# Side-chain swaps in a minibinder against 2-pyrone-4,6-dicarboxylate hydrolase

The target, 2-pyrone-4,6-dicarboxylate hydrolase: MPETHRPDIIDCHLHLLDPDRFAYRTDTKYRPAGQEIGTLAQMRAVFAAHNVTRALLVQPTSGYGSDNRALLDALARSQGAWRGIAVVEADISYDALAALKAQGVVGVAYNMPFYAPGYYDAFAGVTEKLVALDMVLDIQFEGDGVFEAAQLLAKTPVRCVIDHAGRPDLAQGLSSKAFRALLALSERAGETAIKISGQHKYAAFPWPFEQADPYLQALMEAFTPERCMWGSDWPFLRVPERVDYATQITIAERLLPDPATRAKVMSRTARRLYWGD

The starting design, a 93-residue minibinder: SDEEEDELLMIVILIIVVQRGDALGEDNDENVKKIIKSIDRFAKILGVDDEDDEDEDNKELKEFLKFLKEFLEDPEKRKKFFKEAREFLEELR

Predicted starting complex, target first:
Amino acid sequence: MPETHRPDIIDCHLHLLDPDRFAYRTDTKYRPAGQEIGTLAQMRAVFAAHNVTRALLVQPTSGYGSDNRALLDALARSQGAWRGIAVVEADISYDALAALKAQGVVGVAYNMPFYAPGYYDAFAGVTEKLVALDMVLDIQFEGDGVFEAAQLLAKTPVRCVIDHAGRPDLAQGLSSKAFRALLALSERAGETAIKISGQHKYAAFPWPFEQADPYLQALMEAFTPERCMWGSDWPFLRVPERVDYATQITIAERLLPDPATRAKVMSRTARRLYWGD
Amino acid sequence: SDEEEDELLMIVILIIVVQRGDALGEDNDENVKKIIKSIDRFAKILGVDDEDDEDEDNKELKEFLKFLKEFLEDPEKRKKFFKEAREFLEELR
Repeated sequence: MPETHRPDIIDCHLHLLDPDRFAYRTDTKYRPAGQEIGTLAQMRAVFAAHNVTRALLVQPTSGYGSDNRALLDALARSQGAWRGIAVVEADISYDALAALKAQGVVGVAYNMPFYAPGYYDAFAGVTEKLVALDMVLDIQFEGDGVFEAAQLLAKTPVRCVIDHAGRPDLAQGLSSKAFRALLALSERAGETAIKISGQHKYAAFPWPFEQADPYLQALMEAFTPERCMWGSDWPFLRVPERVDYATQITIAERLLPDPATRAKVMSRTARRLYWGD
Repeated sequence: SDEEEDELLMIVILIIVVQRGDALGEDNDENVKKIIKSIDRFAKILGVDDEDDEDEDNKELKEFLKFLKEFLEDPEKRKKFFKEAREFLEELR
């Protein structure tokens, strides 16, 4: 029988949450529970079911903060199929960051909506070290937060990936100044890419989040497919209704009907940026 | 306010132009042509690339992009532009 060619998928944004093996920090603002639990075993099962061959595991600020032990344990068990985005303190040493890189961490995450404005002003030393180590900044913001993000990025040539399409405020419309600023980041000096992901964070429920489609299409046009990548955001923290992994893939296929473009966004861009191939 | 948001968008565009000048070298005409091409892409991406468009909502942005190109095309104005833009951005920090 001819084999069904289901293209390899790289999931560029998901979280490991396993408090039974790696206790949450006592000072965490939010403690994922129930359906928000995503263990290594569950992650492997999801990947096998959907032909996900590589993954970028992003440290969740919720629960773990800068305690990257669960992330590093998973990378150690991946035999090179997974890469990590860590959360670090502003005063991390060069040697400590280099040690994370040696374990498969390829970048650091900013989660601007989790903190008050100005929190990342103290992180210039981190971006300097990321540049020196050829590591990436994954930056998450929302709505008008794009203006603060642009000012932070002005201070550094760091390679950057914008999480979850920059979480545009869909009520403002396509011609809003915030969305235009987000589009303009496609012309930033230095490598700047964007994750076509996370619609459940900025579009109204329920599935299938079509309100986001015009924004995502404008962003893919501005960044080009070679600088776009996909992620599931599994296991879906803080959602008011169930989100399933398979439906995230269905949304991506709707947005990317051309197979050649879909192969770029769902595989090749991430391979270039995070695996060097 | 609308006026504050217009200013913030123009600051983002200015940041990107200055950063490209720093990366490419602002004294080289070939590199400046690449920066001007980025400004043309800004106009297209932002929906303001039609010079005959009389939409008042886009007027300030179109004038700003035209100003950027005119200053970058002239070597003497270009030097002054980058010096003043860097000073302005430093004061905003």

The site on the target is mostly helical. F147, A150, A154, A181 and A184 offer nonpolar surface, alongside the charged K155, K177, R180 and E187. The binder meets it mainly through helices 1 and 2, with a smaller contribution from helix 3.

Each round makes one swap in the current lead, the best design so far. All structures and binding changes here are computed predictions rather than experimental observations.

## Round 1: D6->M

D6, in binder helix 1, forms a salt bridge with target K177. Applied to the starting design, D6->M is predicted to favor binding, and the variant becomes the current lead.

M6 rests against target K177, which now pairs with binder D2 and D57. Binder L61 also gains contact with target R180. Methionine probably covers the lysine's hydrocarbon stem while other acidic residues satisfy its charge.

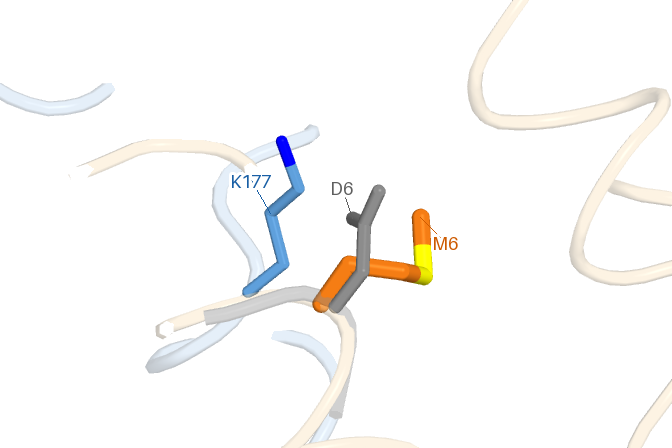
D6->M beside target K177, with the old side chain in gray, the new one in orange and the target in blue. Only one of the repeated predictions is pictured each time, with dashes for its possible hydrogen bonds; a bond that most other predictions lack is treated as absent in the text.

## Round 2: L46->R

L46, in binder helix 2, lies against target R180. The computed verdict on L46->R is a severely impaired binder, so leucine stays.

R46 only grazes target A218. Binder V12, Q19 and F42 also lose contacts with target F147, T156 and E187, respectively. A positive charge beside target R180 is probably repelled, unsettling the wider interface.

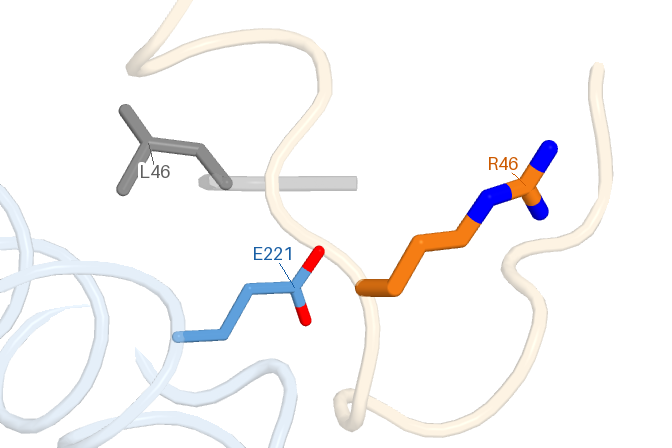
L46->R with target E221, the old binder overlaid on the new pose.

## Round 3: Q19->Y

Q19, in binder helix 1, hydrogen-bonds to the target backbone at L153 and T156 and touches A189. The binder bearing Q19->Y is expected to engage the target less tightly than the current lead does, and it is set aside.

Y19 contacts target P157 and A189 but makes neither hydrogen bond, and binder V12 loses touch with target F147. The ring's packing apparently cannot replace an amide that fits the exposed backbone.

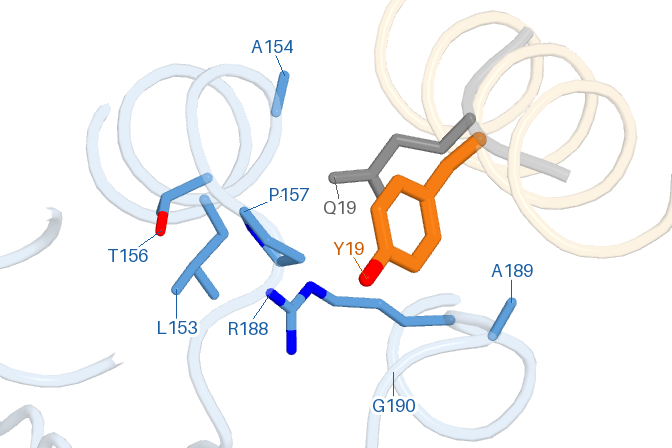
Q19->Y among target L153, T156, P157, A189 and their neighbors.

## Round 4: I16->D

I16, in binder helix 1, nestles among target A184, L185, E187 and R188. I16->D is predicted to lower affinity sharply and is dropped.

D16 makes only glancing contact with those residues. The likely costs are lost nonpolar packing and a carboxylate partly shielded from water near the negative target E187.

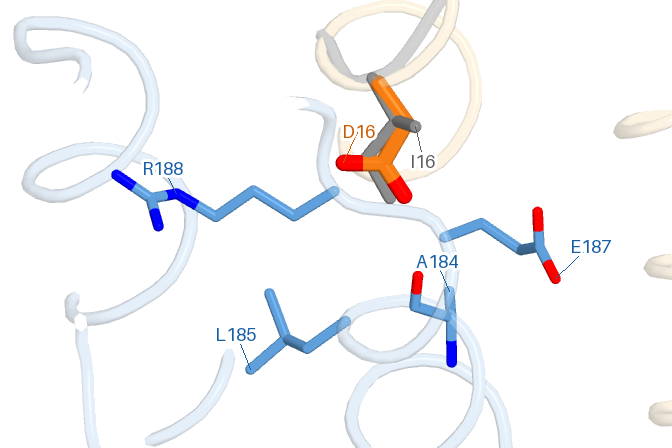
I16->D with target A184, L185, E187 and R188.

## Round 5: F42->L

F42, in binder helix 2, sits against target A184 and E187. Applied to the current lead, F42->L favors binding in the model, and it is carried forward with M6.

L42 keeps both partners, while binder I45 loses contact with target E187. These contacts do not explain the gain, though the smaller leucine may fit the space more comfortably.

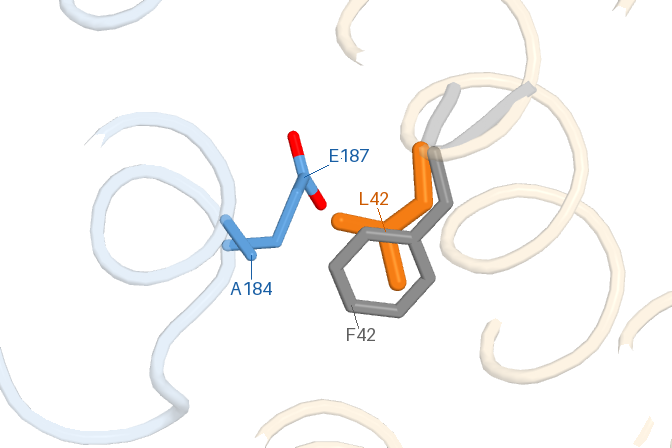
F42->L beside target A184 and E187.

## Round 6: I16->R

In the current lead, binder I16 touches target A184, E187 and R188. For I16->R, the predicted verdict is a greatly impaired binder, and isoleucine remains.

R16 contacts only target E187, without forming a salt bridge, and binder Q19 loses its hydrogen bond to target T156. Since both charges fare badly here, the position probably needs a compact hydrophobic side chain.

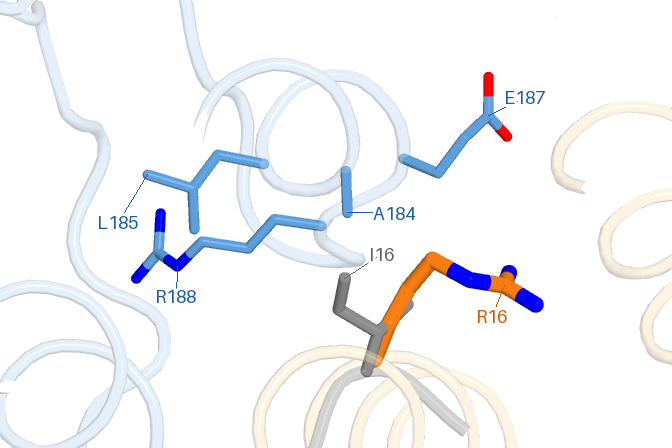
I16->R with target A184, L185, E187 and R188.

## Round 7: R93->W

R93, in the binder's terminal loop, touches target K155, bringing two positive charges close. With R93->W, the binder is expected to hold the target about as tightly as the current lead does, so the lead stands.

W93 lies against target A154 and K155, and the like-charge pairing is gone. This looks helpful, but a chain end may be too mobile for either change to count for much.

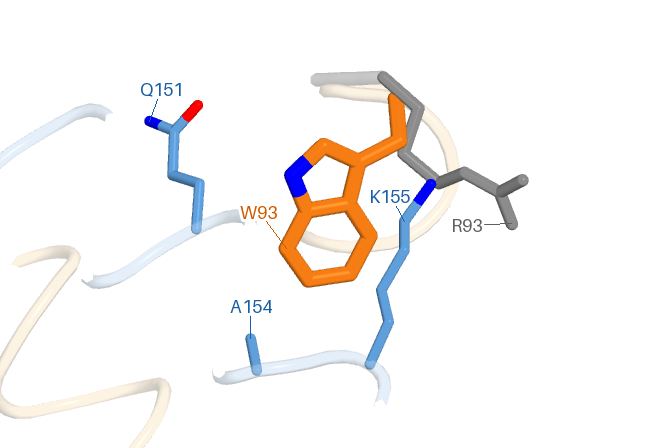
R93->W near target Q151, A154 and K155.

## Round 8: L9->H

L9, in binder helix 1, fits against target K177, R180 and A181. L9->H is modelled as strongly affinity-lowering and is not kept.

H9 retains target R180 and A181 but loses K177. An alanine and the stems of two long basic residues can make a nonpolar niche, which a flat, polar ring probably fills poorly.

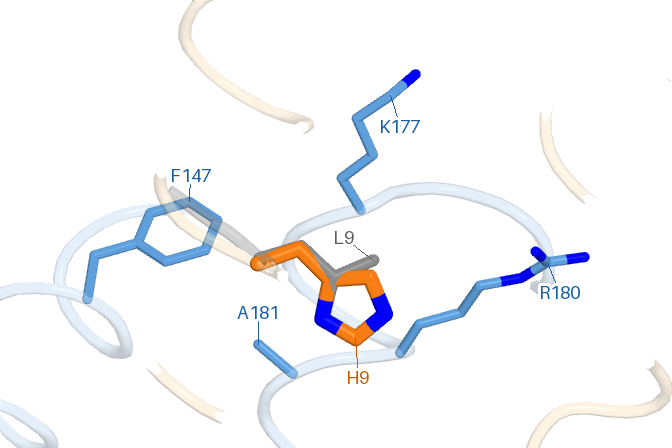
L9->H among target F147, K177, R180 and A181.

## Round 9: N58->D

N58, in binder helix 3, hydrogen-bonds to target R180. Applied to the current lead, N58->D is predicted to be roughly binding-neutral, and asparagine stays.

D58 turns the hydrogen bond into a salt bridge. The added attraction may be offset by the greater cost of stripping water from a charged group.

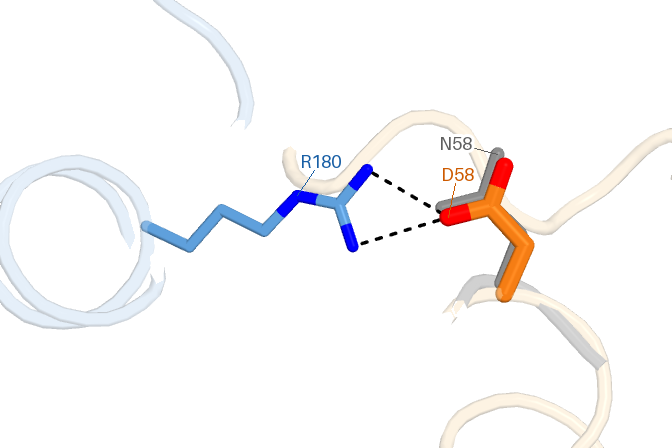
N58->D beside target R180.

## Round 10: R20->A

R20, in binder helix 1, meets target E187 through a salt bridge and a hydrogen bond to its backbone, and also touches target A189. The computed verdict on R20->A is an essentially equivalent binder, leaving the lead unchanged.

A20 merely brushes target A189. Elsewhere, binder Q19 gains a hydrogen bond to target R188, and binder D57 settles against target K177. These gains may compensate, or the arginine's contacts may be worth little.

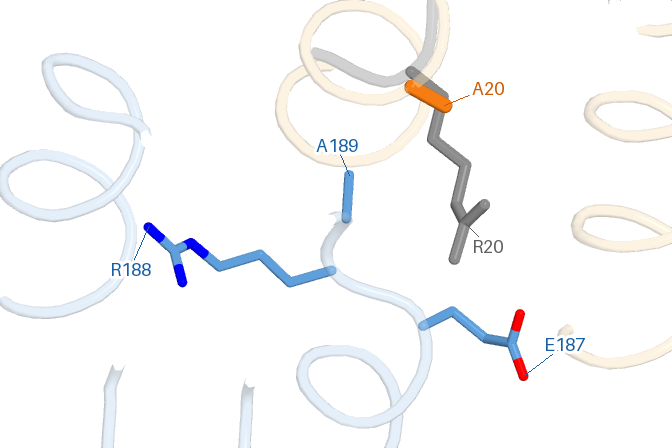
R20->A with target E187, R188 and A189.

## Round 11: L46->F

Binder L46 still rests on target R180. The binder bearing L46->F is predicted to engage the target about as tightly as the current lead, which keeps leucine.

F46 contacts target R180 and A184, and a backbone hydrogen bond links it to R180. Taken with the arginine result, this suggests that nonpolar character matters more here than exact shape.

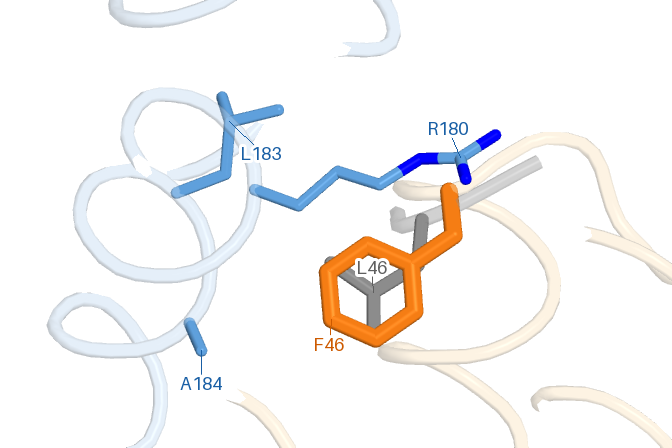
L46->F beside target R180, L183 and A184.

## Round 12: L9->V

Binder L9 spans target K177, R180 and A181. L9->V is computed to lower affinity, so leucine is retained.

V9 touches target F147 and K177 but no longer reaches R180 or A181. Valine seems too short for the niche, though its nonpolar character may explain why it costs less than histidine.

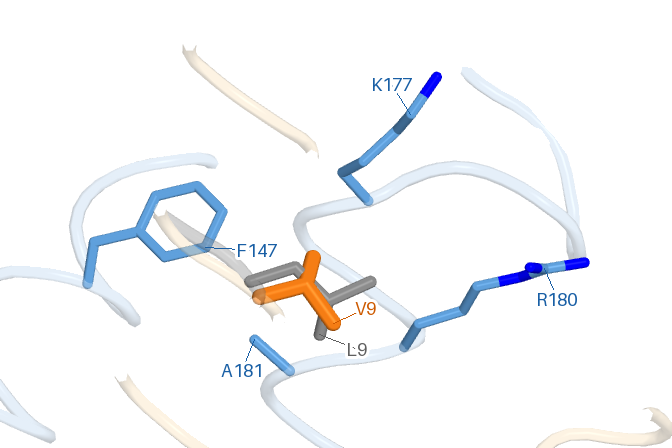
L9->V among target F147, K177, R180 and A181.

## Round 13: S38->N

S38, in binder helix 2, hydrogen-bonds to target E187. In the current lead, S38->N is modelled as about neutral for binding and is not adopted.

N38 preserves that bond. Binder R20 gains a hydrogen bond to the backbone of target R188, and binder I45 regains contact with target E187, without evident benefit. Either small polar side chain appears to serve.

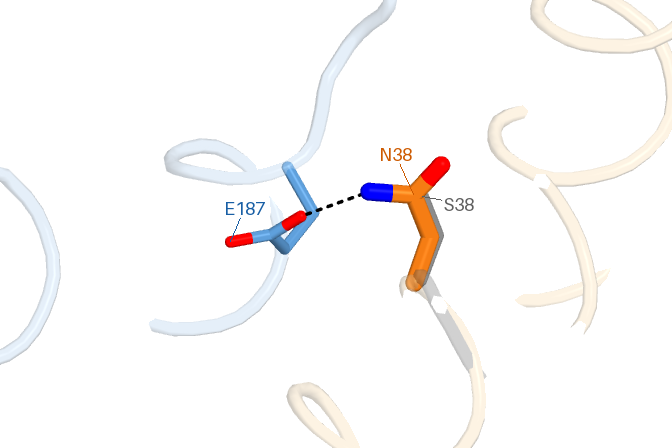
S38->N beside target E187.

## Round 14: R41->Q

R41, in binder helix 2, lies along target E187 and forms a salt bridge with it. The predicted verdict on R41->Q is a comparable binder, so arginine stays.

Q41 keeps the packing and gives up the salt bridge. That charge pair probably adds little, perhaps because binder R20 also pairs with target E187.

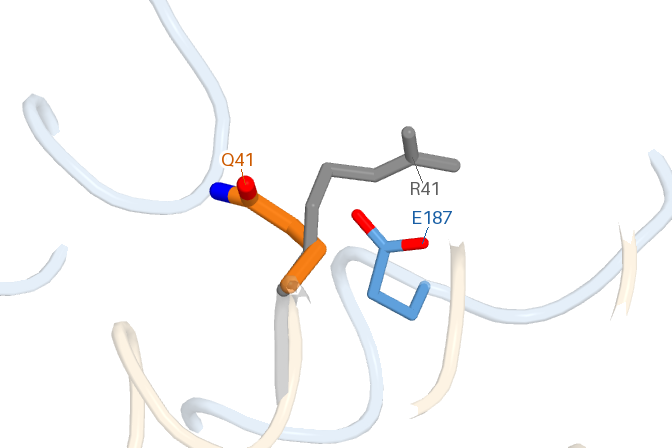
R41->Q beside target E187.

## What this target wants from a binder

The best design overall carries D6->M and F42->L. It is predicted to bind far better than the start, and its interface is modelled with confidence.

Its sequence: SDEEEMELLMIVILIIVVQRGDALGEDNDENVKKIIKSIDRLAKILGVDDEDDEDEDNKELKEFLKFLKEFLEDPEKRKKFFKEAREFLEELR

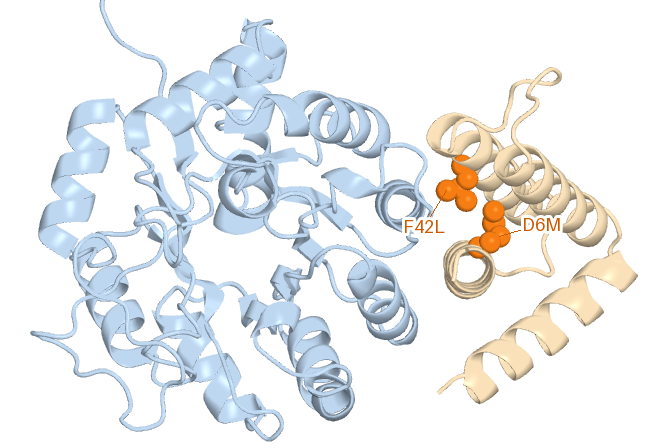
The final complex, with the target in pale blue, the binder in pale orange and the changed side chains, M6 and L42, as orange spheres.

The predictions favor a hydrophobic binder face over target A181, A184 and the stems of K177 and R180. Binder position 9 does best with leucine's reach, position 16 with isoleucine, and position 46 with leucine or phenylalanine. Leucine is preferred to phenylalanine at 42, and methionine to aspartate at 6. Among the binder's polar residues, Q19 appears worth keeping for its hydrogen bonds to the target backbone.

Binder positions 20, 38, 41, 58 and 93 each tolerate the swap tried, so an extra salt bridge or contact need not improve predicted affinity. The predictions argue against either charge at 16, arginine at 46, histidine or the shorter valine at 9, and tyrosine at 19.